The target is an RNA-binding S4 domain-containing protein.

Target sequence: MTSFKINSEYIELIKLLKACGVAENGGHAQAMVDAGDIRVNGEIEKRKRAKLKPGDKVETPQGSITIE

Starting minibinder sequence: MSKSELKIKAEILLRLYRSGDKRHKRIIRRRARIFNREIREYLGGDEQAIALYDFDDGDDDESIAETLQDFINYINSQ

Predicted starting complex, target first:
């Protein structure tokens, strides 16, 4: 499990996926979300701009990320 | 580039994206790419801020517009 620390109140899902290297670009990130490849706190997340806050857990095909 | 200049450019680009003028989409995208580099220079090595305000050609117009709005809000809070 990997962590991703934010200094803001939140980070949008597609921005997280790009920042962590899970997605190559915005288009790849959107495709992963649309395909149902991403879970947030155990549930499939279909909103590409879902706001992720400290404590949220994001499951991706490449591994899990915890927002800190 | 100054905080005021960045804000003005962001607002102009945001207005262009929201106008729905498809005739100039290629030019608007080019200006957005150039502006994204200016955003990165302003943020310096702050990788956390870059993650929040960066955008690329793979992002759709709505995502770019929302990112520009977020950057404007960030500048106003500075």
């Amino acid at each position: 499990m990997t962590s991703f620390k934010i200094n803001s109140e939140y980070i949008e899902l597609i921005k997280l996926l790009k920042a962590c290297g899970v997605a190559e670009n915005g288009g790849h990130a959107q495709a992963m979300v649309d395909a149902g490849d991403i879970r947030v706190n155990g549930e499939i997340e279909k909103r590409k701009r879902a706001k992720l806050k400290p404590g949220d857990k994001v499951e991706t095909p490449q591994g899990s990320i915890t927002i800190e | 580039m100054s905080k005021s200049e960045l804000k003005i450019k962001a607002e102009i680009l945001l207005r262009l994206y929201r106008s729905g003028d498809k005739r100039h989409k290629r030019i608007i995208r080019r200006r957005a790419r150039i502006f994204n580099r200016e955003i990165r220079e302003y943020l310096g090595g702050d990788e956390q801020a870059i993650a929040l305000y960066d955008f690329d050609d793979g992002d759709d117009d709505e995502s770019i517009a929302e990112t520009l709005q977020d950057f404007i809000n960030y500048i106003n809070s500075q």

All structures and changes in binding described here are computed predictions, not laboratory measurements.

Q: What happens on changing the binder's glycine 58 to aspartate?

A: The predicted effect is strongly negative. Gly58 sits in a loop, where its backbone hydrogen-bonds to that of target Gly27, whereas the mutant cannot be placed reliably on the target. This loop is already rich in aspartates, so another negative charge may disturb its shape. The starting design remains the parent sequence.

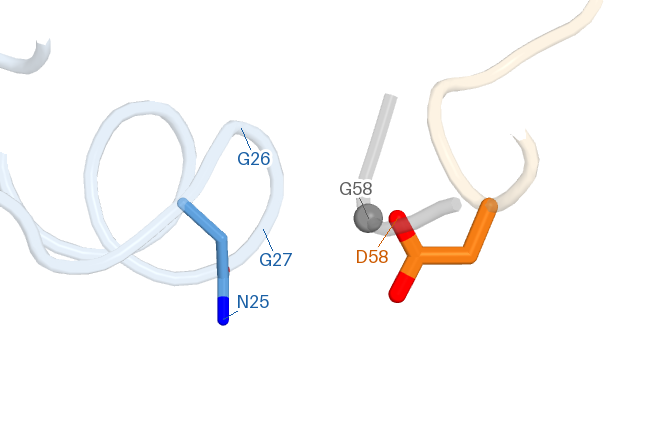
Glycine 58 to aspartate, laid onto the parent's pose, with the old residue gray, the new one orange, and target Asn25, Gly26 and Gly27 blue. Here and below, any dashes link polar atoms that lie close in one sampled model; only those that persist from model to model count as bonds in the text.

Q: How does aspartate 70 to isoleucine, in helix 4, fare?

A: It underperforms in silico and is dropped. Asp70 lies near target Glu12, so removing its charge might be expected to ease repulsion, yet the mutant's binding arrangement is uncertain. The contacts do not explain the loss.

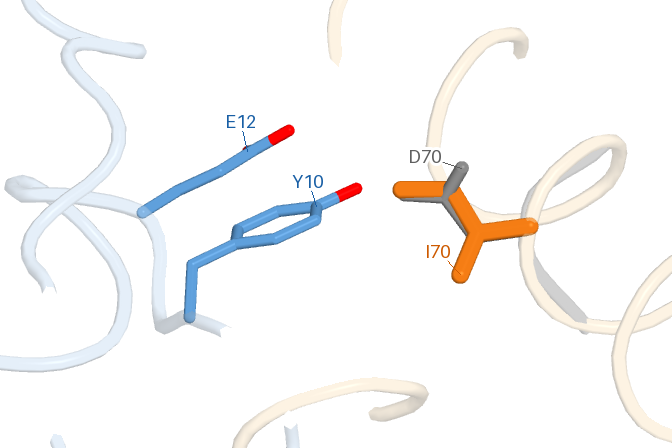
Aspartate 70 to isoleucine, overlaid on the parent's pose beside target Tyr10 and Glu12.

Q: What does leucine 52 to glutamate do in helix 3?

A: Its predicted effect is negative, so leucine stays. Leu52 rests against target Ile11 and hydrogen-bonds through its backbone to target Lys15. The mutant has no dependable docking position, plausibly because a charged carboxylate is a poor partner for the hydrophobic Ile11.

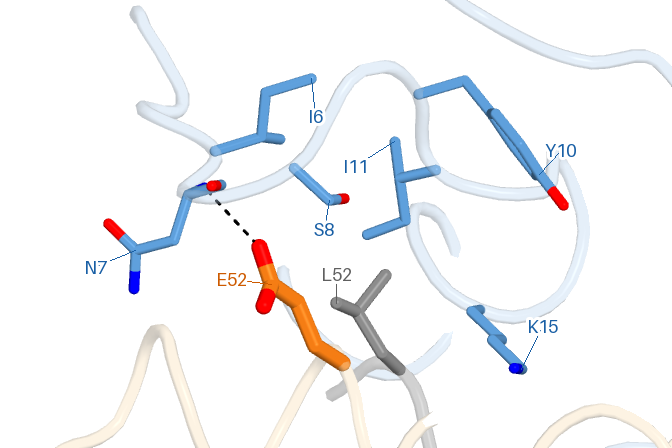
Leucine 52 to glutamate, with target residues including Ile6, Ile11 and Lys15.

Q: What about tyrosine 17 to phenylalanine, in helix 1?

A: The predicted effect is roughly neutral. The mutation removes a hydroxyl group, and neither ring makes lasting contact with the target. The parent sequence is unchanged.

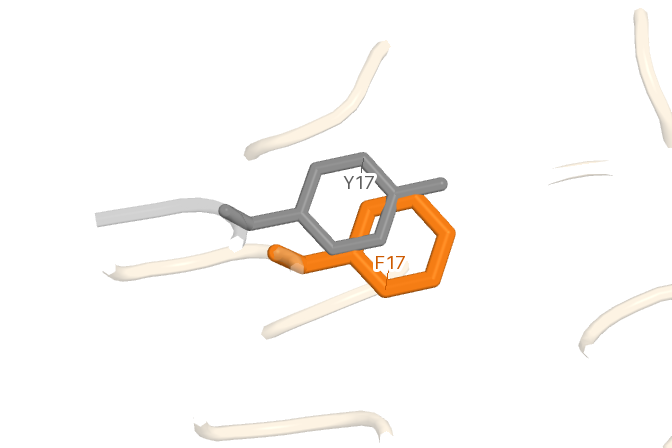
Tyrosine 17 to phenylalanine, with no target residue near enough to draw.

Q: What comes of pairing glycine 58 to threonine with aspartate 60 to glutamine?

A: This double loop mutant underperforms in silico and is set aside. In the parent sequence, Gly58 bonds to the backbone of target Gly27 and Asp60 forms a salt bridge with target Lys48, while the mutant's contacts are uncertain. Neutral glutamine cannot form that bridge, and branched threonine may restrict the loop, but their effects cannot be separated.

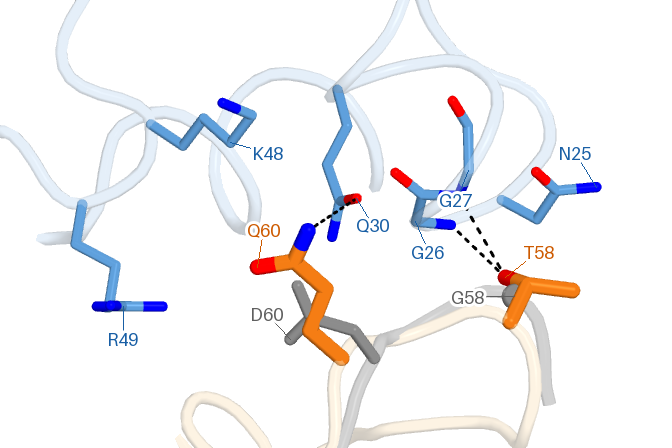
Glycine 58 to threonine and aspartate 60 to glutamine, with target residues including Gly27, Lys48 and Arg49.

Q: How does aspartate 70 to tyrosine compare with the parent sequence?

A: The predicted effect is negative, and Asp70 is retained. Tyrosine removes the like charge near target Glu12, but no well-defined complex emerges. Both an aliphatic and an aromatic replacement lose ground, so aspartate may serve helix 4 in a way its contacts do not reveal.

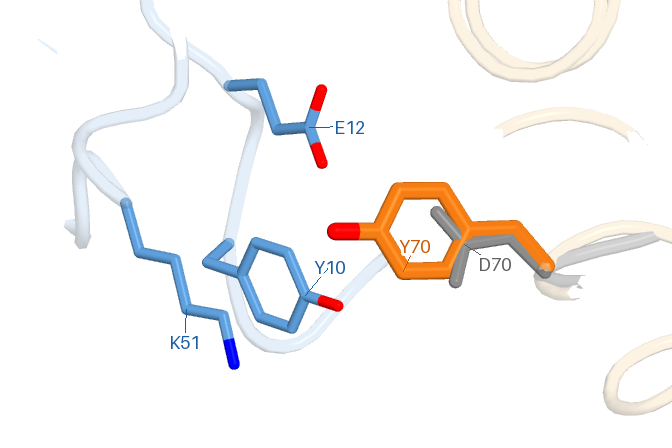
Aspartate 70 to tyrosine, superimposed on the parent's pose near target Tyr10, Glu12 and Lys51.

Q: What follows from aspartate 56 to histidine together with glutamate 62 to lysine?

A: The mutant underperforms by a wide margin in silico and is discarded. In the loop, Asp56 forms a salt bridge with target Lys18, lies against Asn25 and hydrogen-bonds to the Gly26 backbone. In helix 4, Glu62 packs and pairs its charge with target Arg49. The mutant cannot be positioned with confidence. Losing two acids opposite basic residues is a likely cause, though neither mutation is tested alone.

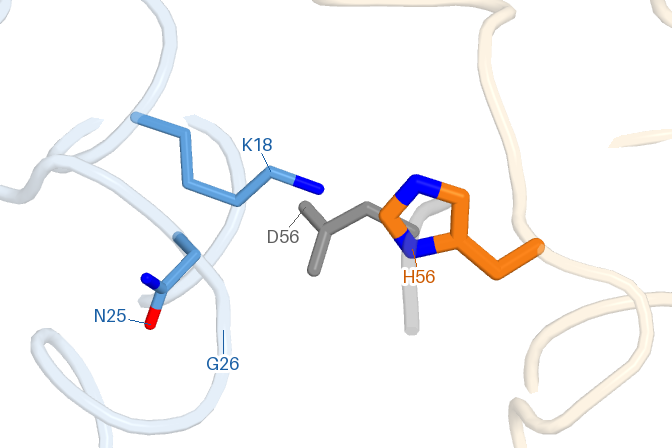
Aspartate 56 to histidine, with target Lys18, Asn25 and Gly26.

Q: What does serine 63 to valine do in helix 4?

A: It outperforms the parent sequence by a wide margin in silico. Ser63 only grazes target Ile14, Lys48 and Arg49, whereas Val63 settles against Lys48, probably because its nonpolar side chain suits the hydrocarbon stem of lysine. Binder Glu66 also gains packing and a salt bridge with target Arg49, while binder Leu52 loses its backbone bond to target Lys15. This mutant becomes the parent sequence.

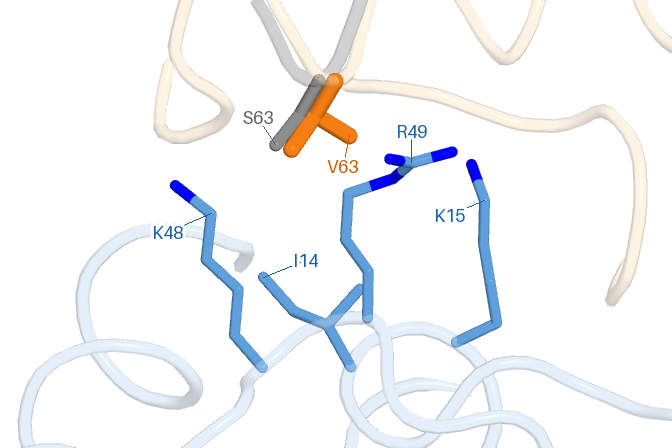
Serine 63 to valine, with target Ile14, Lys15, Lys48 and Arg49.

Q: What about glutamate 66 to alanine, one turn along the same helix?

A: The predicted effect is positive, and the mutation is carried forward. Ala66 gives up the packing and salt bridge with target Arg49 and scarcely reaches it, but binder Glu62 gains a salt bridge with target Lys48. Less crowding among acids, or alanine's preference for helices, may outweigh the lost contact.

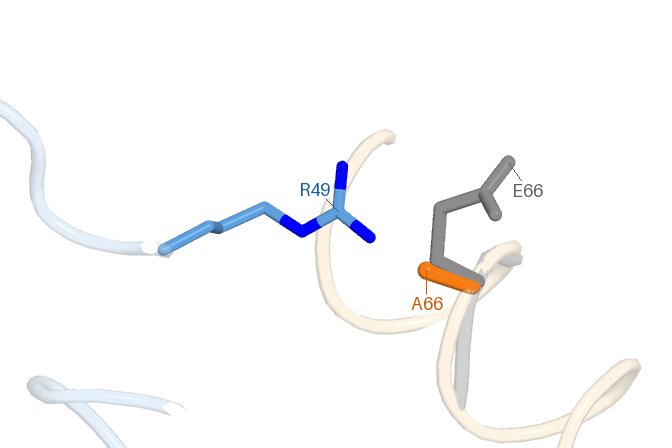
Glutamate 66 to alanine, beside target Arg49.

Q: How does valine 63 to aspartate fare?

A: It underperforms severely in silico, so valine stays. Val63 now nestles against target Lys48 and Arg49, and Asp63 replaces that packing with salt bridges to both. Binder Glu62 loses its bridge to Lys48, while binder Gln48 gains a hydrogen bond to target Asn7. Nonpolar packing seems more valuable here than charge pairing, perhaps because stripping water from a carboxylate is costly.

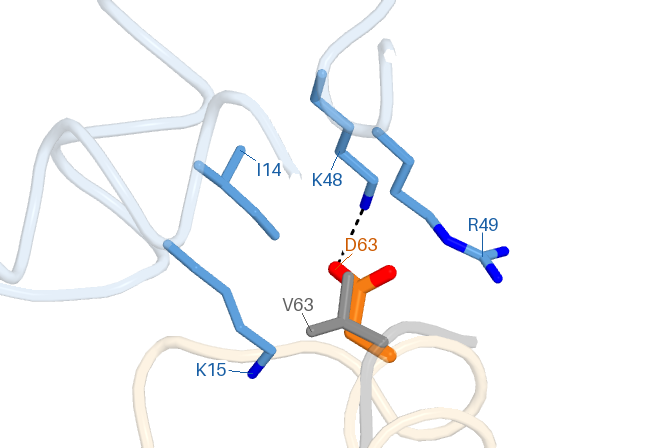
Valine 63 to aspartate, with target Ile14, Lys15, Lys48 and Arg49.

Q: What happens with isoleucine 8 to arginine, in helix 1?

A: Mutant and parent sequence perform about equally in silico. Neither residue engages the target consistently, which may be why such a large chemical change matters so little. It is not kept.

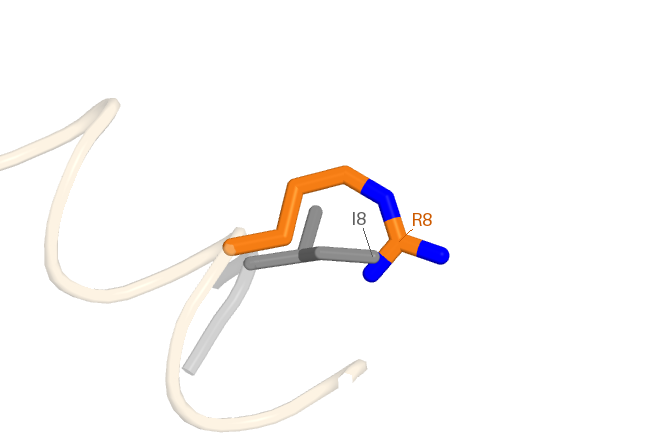
Isoleucine 8 to arginine, with no target residue within drawing range.

Q: What comes of combining aspartate 54 to tyrosine with threonine 67 to glutamate?

A: The predicted effect is large and negative, and neither mutation is kept. Target Lys15 hydrogen-bonds to both the backbone of Asp54 in the binder's loop and Thr67 in helix 4. The mutant's placement is unresolved. A bulky ring or a longer acid could upset this arrangement, but the pair does not show which matters.

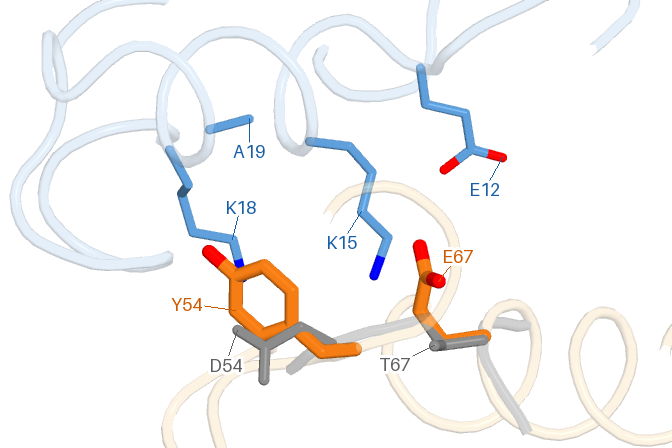
Aspartate 54 to tyrosine and threonine 67 to glutamate, laid onto the parent's pose with target Glu12, Lys15, Lys18 and Ala19.

Q: What does glutamine 48 to serine do in helix 3?

A: In silico, it greatly underperforms the parent sequence, which stands. Gln48 hydrogen-bonds to the backbone of target Lys5 and leans on Ile6, while the mutant yields no trustworthy complex. Serine is also polar, but is probably too short to span the gap.

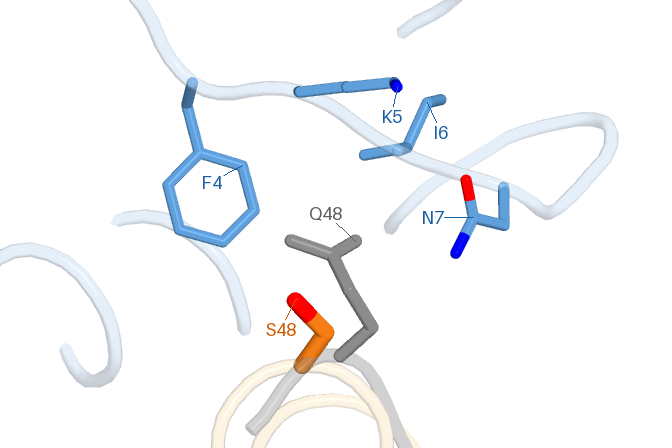
Glutamine 48 to serine, overlaid on the parent's pose with target Phe4, Lys5, Ile6 and Asn7.

Q: What follows from tyrosine 17 to phenylalanine together with glycine 58 to tyrosine?

A: The pair outperforms the parent sequence in silico, and both mutations are adopted. Tyr58 preserves the backbone hydrogen bond to target Gly27 and adds packing against Asn25, whose flat amide can suit an aromatic ring. Position 17 still has no stable target contact. Since Phe17 alone is neutral in the starting design, Tyr58 is the likelier source of the gain.

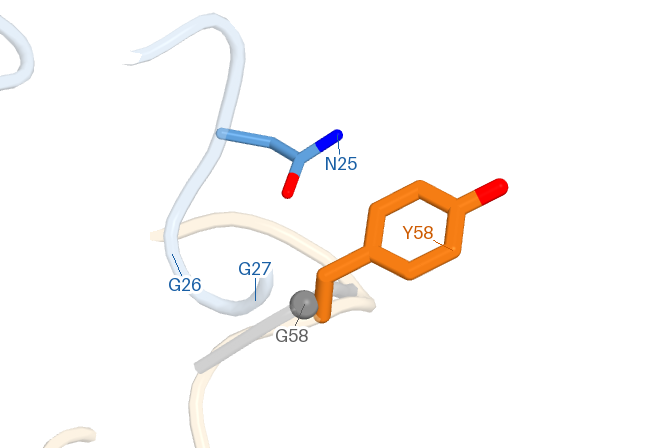
Glycine 58 to tyrosine, with target Asn25, Gly26 and Gly27.

Q: How does alanine 51 to aspartate fare alongside threonine 67 to tyrosine?

A: Their predicted effect is strongly negative, leaving the parent sequence in place. Ala51, in helix 3, lightly brushes target Phe4, Ile11, Lys15 and Ala19, and Thr67 both hydrogen-bonds to and rests on Lys15. The mutant's contacts cannot be assigned reliably. A charge in largely hydrophobic surroundings, an oversized ring at position 67, or both could be responsible.

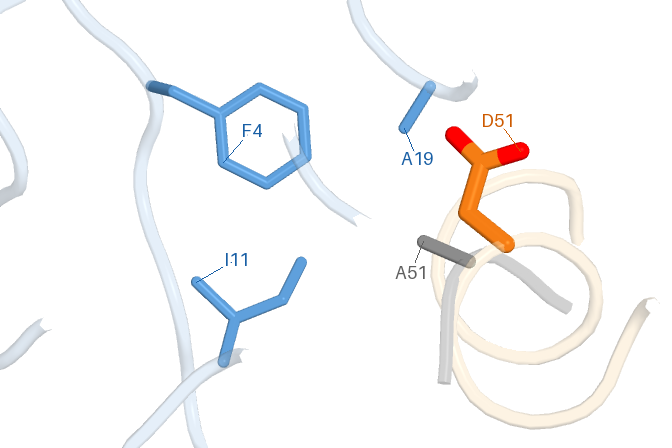
Alanine 51 to aspartate, superimposed on the parent's pose with target Phe4, Ile11 and Ala19.

Q: What about glutamine 48 to valine?

A: This mutant underperforms sharply in silico and is dropped. Gln48 now hydrogen-bonds to the backbone of target Lys5 and Asn7, and with valine the binder's position becomes uncertain. Valine's side chain cannot make these bonds. Taken with the serine mutant, this suggests that both reach and polarity count.

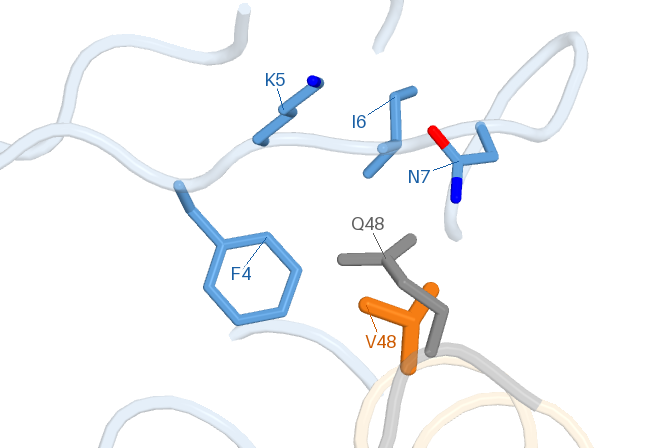
Glutamine 48 to valine, laid onto the parent's pose with target Phe4, Lys5, Ile6 and Asn7.

The best design carries serine 63 to valine, glutamate 66 to alanine, tyrosine 17 to phenylalanine and glycine 58 to tyrosine. It far outperforms the start in silico, and its interface is predicted with confidence.

Final sequence: MSKSELKIKAEILLRLFRSGDKRHKRIIRRRARIFNREIREYLGGDEQAIALYDFDDYDDDEVIAATLQDFINYINSQ

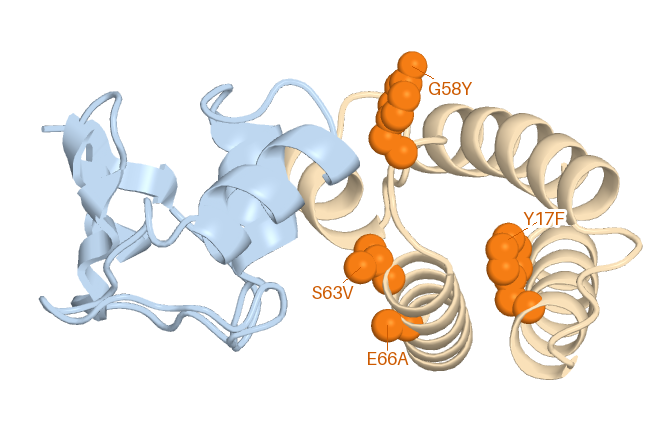
The final complex, with the target pale blue, the binder pale orange and side chains that differ from the start as orange spheres.

For this target, the predictions favor a binder that meets basic residues with well-placed acids: Asp56 and Asp59 opposite target Lys18, Asp60 opposite Lys48, and Glu62 opposite Arg49. In helix 3, they favor the long, polar Gln48 for reaching the target backbone and the hydrophobic Leu52 against target Ile11. The binder's Asp54 backbone and Thr67 hold target Lys15. Support for these two and for the salt-bridging acids comes only from modelled contacts and double mutants.

The predicted gains point to a small nonpolar side chain at binder position 63, alanine at 66 and probably an aromatic ring at 58. Extra acid is no general remedy, since the predictions disfavor it at 52, 58 and 63, even where it adds salt bridges. They also argue against shortening Gln48 or giving position 70 a bulky hydrophobic residue, despite the like charge that Asp70 faces.